Substitutions in a minibinder against a homeodomain-like protein

The target is the homeodomain-like domain-containing protein from Actinomycetes.

Target sequence: MPEYTPAALARLILSDRARDVVDDAVRLVPTLDDGQRSPGDLLMEALRVRSQVDKLVTAAVLNAREQGASWSEIAVLVGIRTESVTERWLPDEQRWHAGLAQPMREEPGEDLPRLAVPQAAYAPEVYARDLDGWALRHVDEIEHERWRKLGKDPERPVSDGLG

Starting binder sequence: MVEELERLYREFERELAEAEGDPEAQYQVFKRYLRRLYRLYREAPPEDKPVYHRFLKAMVRDMIEFQVRNPGYDFDRDFEDRYL

All structures and outcomes here are computed predictions, untested at the bench.

1. Tyr41Arg + Lys57His + Glu65Tyr + Asp81Ile. In the starting binder, Tyr41 (helix 2) rests on target Glu106 and Glu65 (helix 3) on target Val126, while Lys57 (helix 3) and Asp81 (C-terminal loop) graze target Met104 and Arg95. Think of this set as a large downgrade to predicted binding. No reliable bound arrangement emerges, so contacts cannot identify the cause. The starting binder remains the working design.

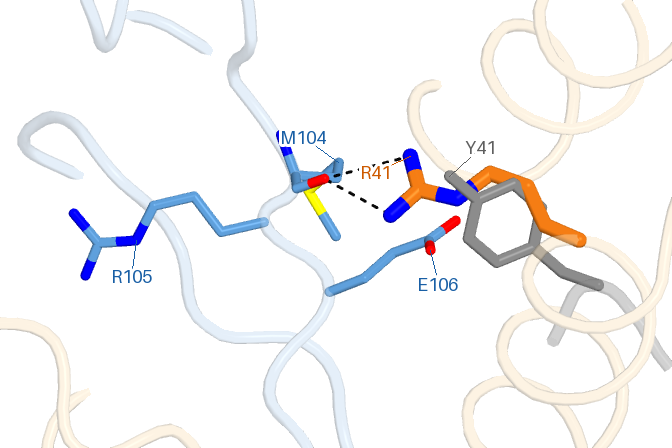
Tyr41Arg beside target Met104, Arg105 and Glu106, with the old side chain gray, the new one orange and target residues blue. Dashes in these pictures mark polar contacts in a single prediction; the description keeps to bonds found in a majority of the models.

2. Gln67Asn + Asp74Arg. Binder Gln67 (helix 3) hydrogen-bonds to target Gln119, and Asp74 in the binder's loop has no lasting partner. The model suggests that this pair leaves affinity higher than before. Asn67 keeps the hydrogen bond, Arg74 stays unengaged, and binder Val60 gains target Tyr122. Neither site's contacts explain the gain, though added positive charge may suit this acidic target. Both substitutions enter the working design.

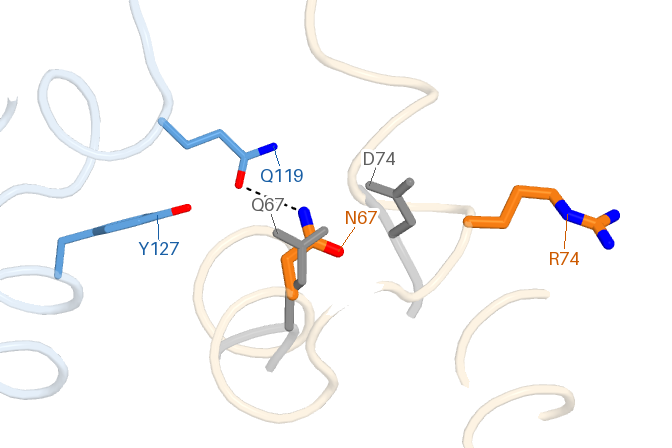
Gln67Asn + Asp74Arg with target Gln119 and Tyr127.

3. Leu34Met + Lys57Tyr + Ile64Val + Tyr83Glu. Binder Leu34 (helix 2) brushes target Leu112, and Lys57 brushes target Met104 and Tyr122. Ile64 (helix 3) sits among target Gln119, Tyr122, Ala123 and Tyr127, and Tyr83 (loop) lies on target Arg95. Entry note: this variant is predicted to bind about as tightly as the working design. Met34 and Tyr57 pack more fully, but Val64 loses target Tyr122 and Glu83 leaves target Arg95. Gains and losses may cancel, and nothing is kept.

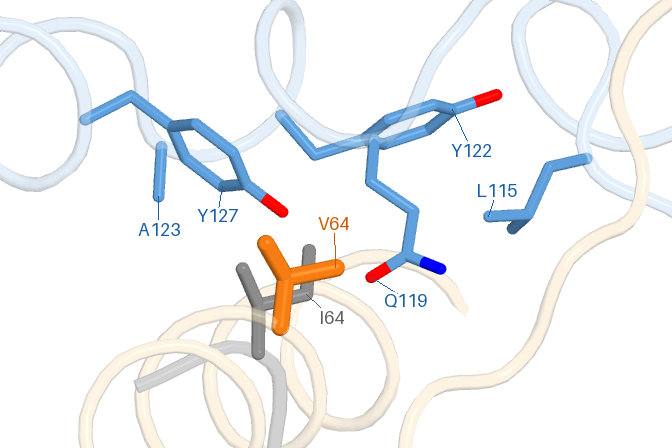
Ile64Val with target Gln119, Tyr122, Ala123 and Tyr127.

4. Lys57Met + Asp81Asn. Binder Lys57 skims target Met104 and Tyr122, and Asp81 forms a salt bridge with target Arg105. This variant is expected to bind about as well as the working design, which stands. Met57 settles against target Pro103, Met104 and Tyr122, while Asn81 hydrogen-bonds to the backbone of target Ala116. These contacts plausibly offset the lost salt bridge.

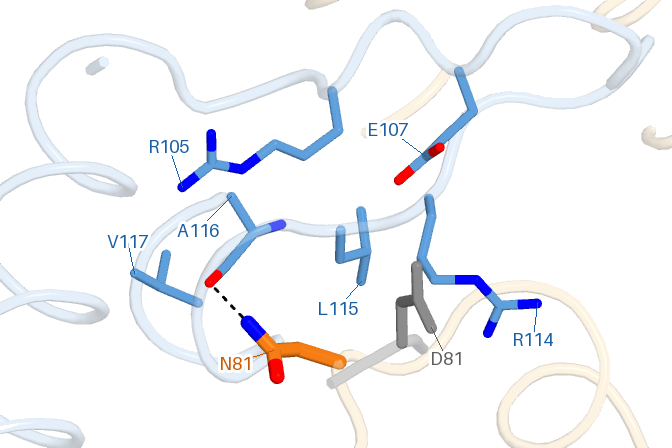
Asp81Asn with target Arg105, Ala116 and Val117.

5. Val60Ile + Asp81Glu. Binder Val60 (helix 3) touches target Tyr122, and Asp81 pairs with target Arg105. Predicted binding call: weakened relative to the working design. Ile60 trades Tyr122 for target Met104 and Leu115, and Glu81 finds no stable partner despite keeping its charge. Each side chain grows by only one carbon, so geometry probably matters at one or both sites. The pair is dropped.

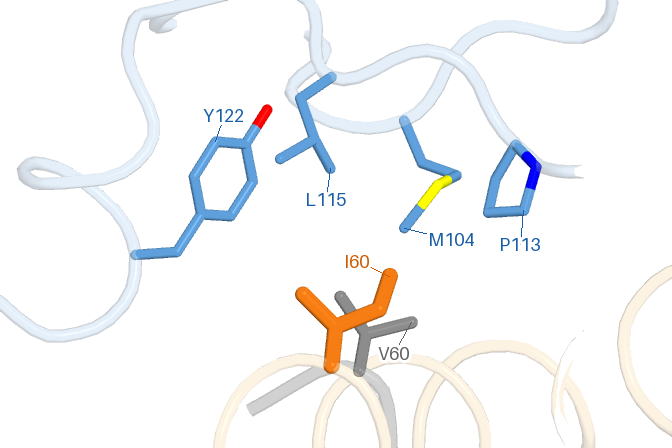
Val60Ile with target Met104, Leu115 and Tyr122.

6. Arg42Gln + Glu65Asp + Val68Ile + Tyr83Asn. Binder Arg42 (helix 2) grazes target Glu106 and Glu110. Glu65 meets target Val126, Val68 (helix 3) meets target Val126, Tyr127 and Asp130, and Tyr83 meets target Arg95. When you put these into the binder, modelled affinity falls sharply. Gln42 hydrogen-bonds to target Glu106, and Asp65 and Asn83 keep their partners, but Ile68 only skims target Val126. Looser packing at the end of helix 3 may be responsible. None is retained.

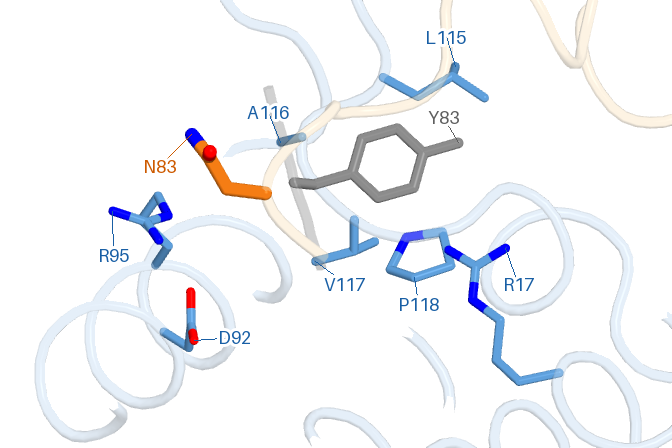
Tyr83Asn with target Asp92, Arg95 and Val117.

7. Tyr38Arg + Lys57Arg. Binder Tyr38 (helix 2) lies across the target loop residues Glu106, Asp111, Leu112 and Pro113, while Lys57 lightly touches target Met104 and Tyr122. Think of this pair as a downgrade to computed binding. Arg38 holds only target Pro113, and Arg57 rests on target Tyr122. Despite the nearby acids, this target loop seems to prefer a broad ring to a positive charge. The working design stays.

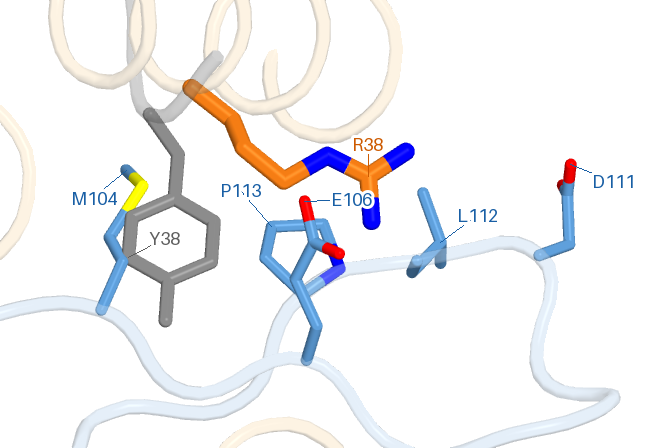
Tyr38Arg with target Glu106, Asp111, Leu112 and Pro113, the old binder overlaid on the new pose.

8. Arg10Glu + Leu34Phe + Val60Ile + Val68Arg. Binder Arg10 (helix 1) has no regular target contact, Leu34 grazes target Leu112, Val60 touches target Tyr122, and Val68 spans target Val126, Tyr127 and Asp130. The model suggests that this set leaves affinity lower than before. Phe34 and Ile60 both reach target Met104, and Arg68 forms a salt bridge with target Asp130. However, the binder shifts and its Tyr38 loses target Asp111 and Leu112, which may outweigh those gains. The candidate is discarded.

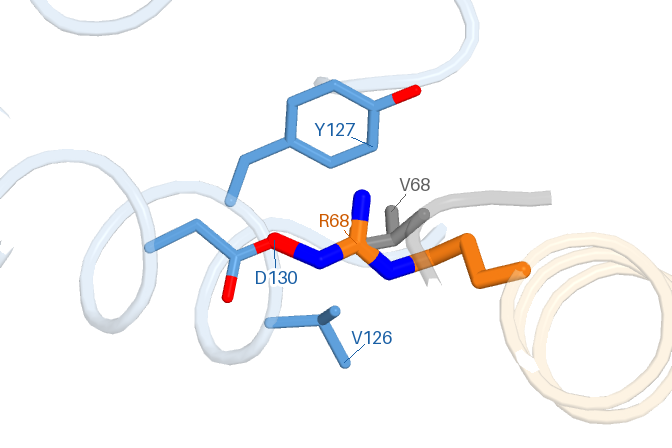
Val68Arg with target Val126, Tyr127 and Asp130.

9. Tyr38Arg + Val68Ile + Tyr83Leu + Leu84Glu. Binder Tyr38 covers the target loop around Leu112, Val68 the target helix around Tyr127, and Tyr83 target Arg95. The terminal Leu84 nestles against target Leu62, Trp96 and Pro118. Entry note: this variant is predicted to bind far less tightly than the working design and is not kept. It cannot be placed with any certainty, perhaps because several packing sites are disturbed at once, including a hydrophobic one that receives a charge.

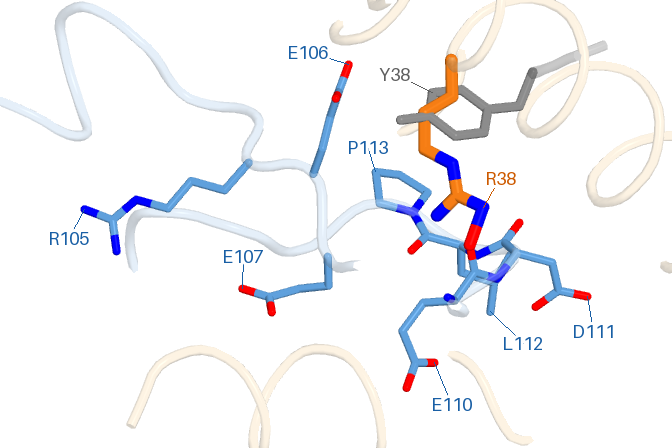
Tyr38Arg with target Glu106, Asp111, Leu112 and Pro113.

10. His53Arg + Ile64Met + Glu65Ala + Pro71Arg. On binder helix 3, His53 touches target Met104, Ile64 touches target Gln119, Tyr122, Ala123 and Tyr127, and Glu65 touches target Val126. Pro71 (loop) has no lasting partner. This variant is expected to bind better, and it becomes the working design. The binder repositions, with Met64 reaching target Leu115 and making a backbone hydrogen bond to target Tyr127. Arg71 forms salt bridges with target Asp20 and Asp23, despite lying against target Arg19. Ala65 keeps its contact and Arg53 disengages. Methionine's flexible reach and the new charge pairs are plausible contributors, though neither is isolated.

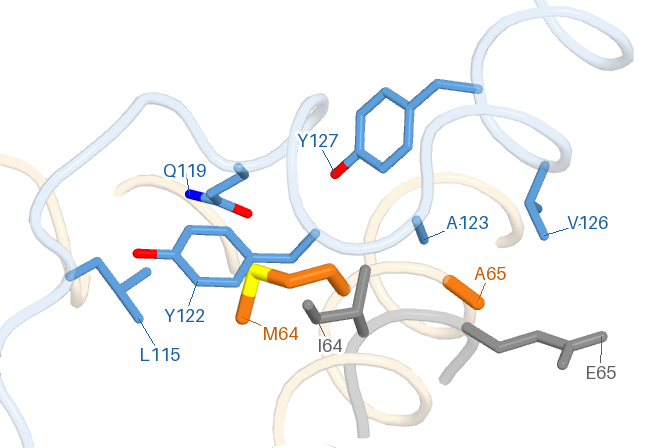
Ile64Met + Glu65Ala with target Leu115, Gln119, Tyr122, Val126 and Tyr127.

11. Tyr41Phe + Val68Leu + Asp76Met + Phe79Met. Binder Tyr41 hydrogen-bonds to target Glu106, and Val68 touches target Tyr127 and Asp130. In the binder's loop, Asp76 makes a backbone hydrogen bond to target Gln119 near target Asp20, and Phe79 rests on target Leu115. When you put these into the binder, predicted affinity holds. Phe41 keeps its packing without the hydrogen bond, Leu68 adds target Val126, and both new methionines lose contact. Extra packing and reduced acid-acid repulsion may balance the losses. The working design is unchanged.

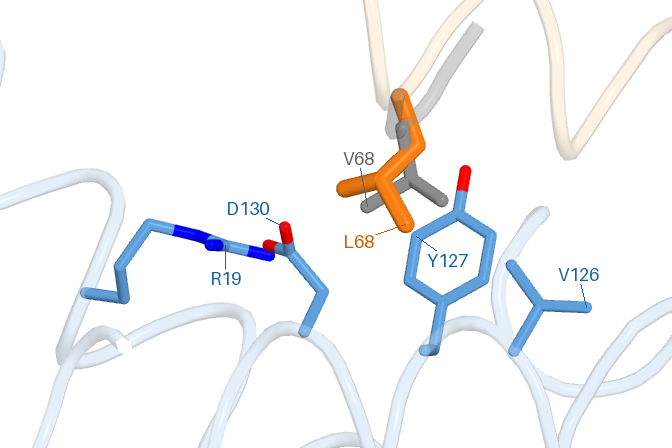
Val68Leu with target Val126, Tyr127 and Asp130.

12. Pro46Glu + Val51Ala + Val60Leu + Asn67Gln. All lie on binder helix 3: Pro46 and Val51 lack steady target partners, Val60 touches target Met104 and Tyr122, and Asn67 hydrogen-bonds to target Gln119. Think of this set as a large upgrade to predicted binding. Leu60 spans target Leu115 and Tyr122, while Gln67 merely brushes target Gln119. The binder resettles, bringing its Tyr38 and Tyr41 onto target Met104. Leucine's shape may fit better, and the substitutions may all favor the helix, so credit cannot be divided. This becomes the working design.

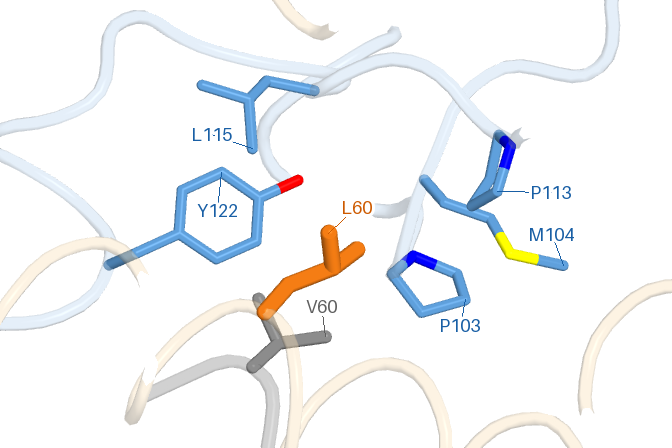
Val60Leu with target Met104, Leu115 and Tyr122.

13. Tyr38Phe + Leu60Ile + Met64Leu + Val68Arg. Binder Tyr38 covers target Met104, Glu106, Asp111, Leu112 and Pro113. Leu60 and Met64 share target Leu115 and Tyr122, Met64 also meets target Gln119 and Tyr127, and Val68 touches target Tyr127 and Asp130. The model suggests that this set leaves affinity far lower than before. In a shifted pose, Ile60 keeps both partners, but Phe38 retains only target Glu106 and Pro113, Leu64 only target Gln119, and Arg68 touches only target Val126. Widespread loss of packing is the likely cause. Nothing carries forward.

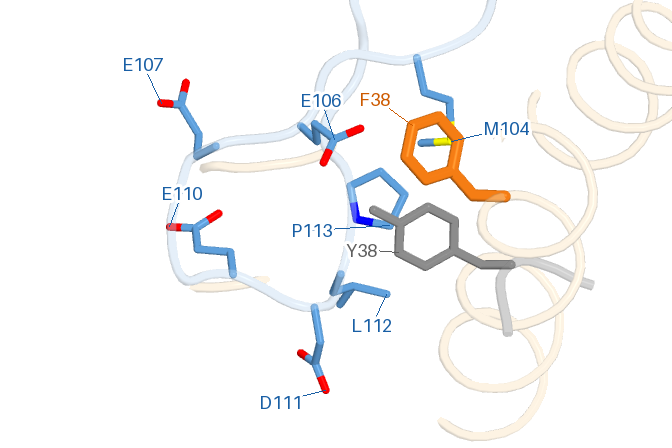
Tyr38Phe with target Met104, Glu106, Asp111, Leu112 and Pro113.

14. Arg53Tyr + Leu60Gln. Binder Arg53 leans on target Pro103, and Leu60 on target Leu115 and Tyr122. Entry note: this variant is computed to bind far less tightly than the working design. The binder moves, Tyr53 meets target Met104, and Gln60 hydrogen-bonds to target Tyr122 but loses target Leu115. A polar amide probably suits this hydrophobic patch poorly, although Tyr53 may contribute. The pair is set aside.

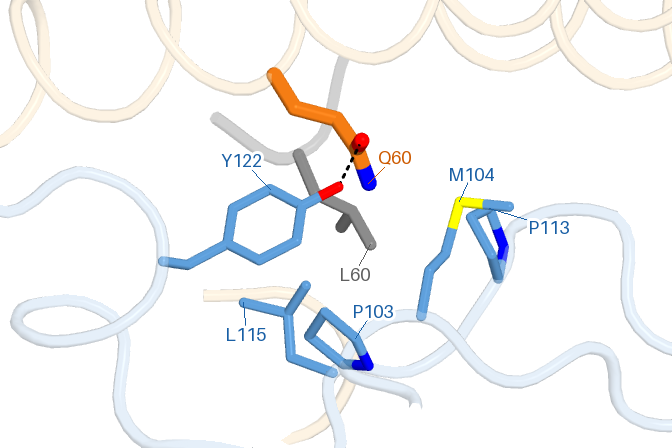
Leu60Gln with target Met104, Leu115 and Tyr122.

15. Tyr38Phe + Met64Ile + Val68Arg + Glu80Ile. Binder Tyr38 covers the target loop, and Met64 and Val68 sit around target Tyr127. Glu80 (loop) forms salt bridges with target Arg17 and Lys55 and a backbone hydrogen bond to target Arg114. This variant is predicted to bind far worse and is not adopted. No dependable pose is available to explain why, but it alters sites that lose packing in candidate 13 and also removes a paired charge.

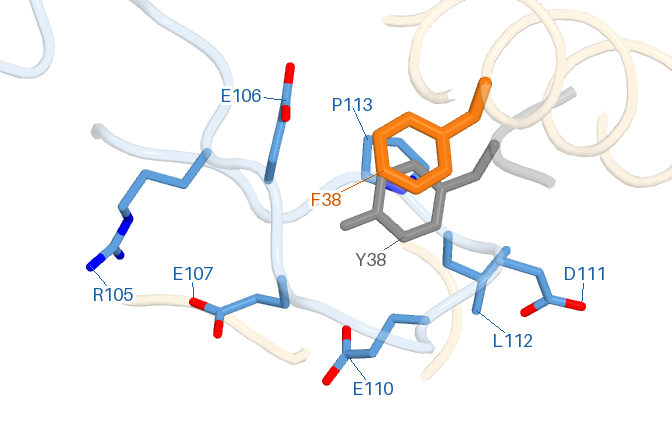
Tyr38Phe with target Glu106, Asp111, Leu112 and Pro113.

The best design overall is candidate 12, predicted to bind far better than the start. It carries Pro46Glu + Val51Ala + His53Arg + Val60Leu + Ile64Met + Glu65Ala + Pro71Arg + Asp74Arg, with position 67 back to glutamine.

Final binder sequence: MVEELERLYREFERELAEAEGDPEAQYQVFKRYLRRLYRLYREAPEEDKPAYRRFLKAMLRDMMAFQVRNRGYRFDRDFEDRYL

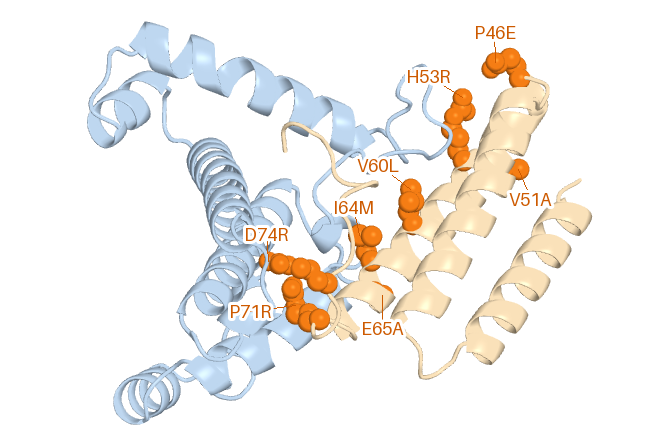
The final complex, with the target pale blue, the binder pale orange and side chains that differ from the start as orange spheres.

Every candidate combines substitutions, so preferences at single positions are inferences. The predictions favor a hydrophobic face on binder helix 3: Leu60 and Met64 against target Leu115 and Tyr122, and valine or leucine at 68 beside target Tyr127. On helix 2 they favor Tyr38 across the target loop from Met104 to Pro113, supported by an aromatic ring at 41. In the binder's C-terminal loop, the favored design matches charges, with Arg71 at target Asp130, Arg74 at target Asp24 and Glu45, Glu80 at target Arg17 and Lys55, and Asp81 at target Arg95 and Arg105. Its nonpolar Leu84 sits against target Trp96 and Pro118.

The predictions disfavor candidates that replace binder Tyr38, put isoleucine or glutamine at 60, or put isoleucine or arginine at 68. At these positions they favor preserving well-fitted packing over trading it for a new salt bridge or hydrogen bond.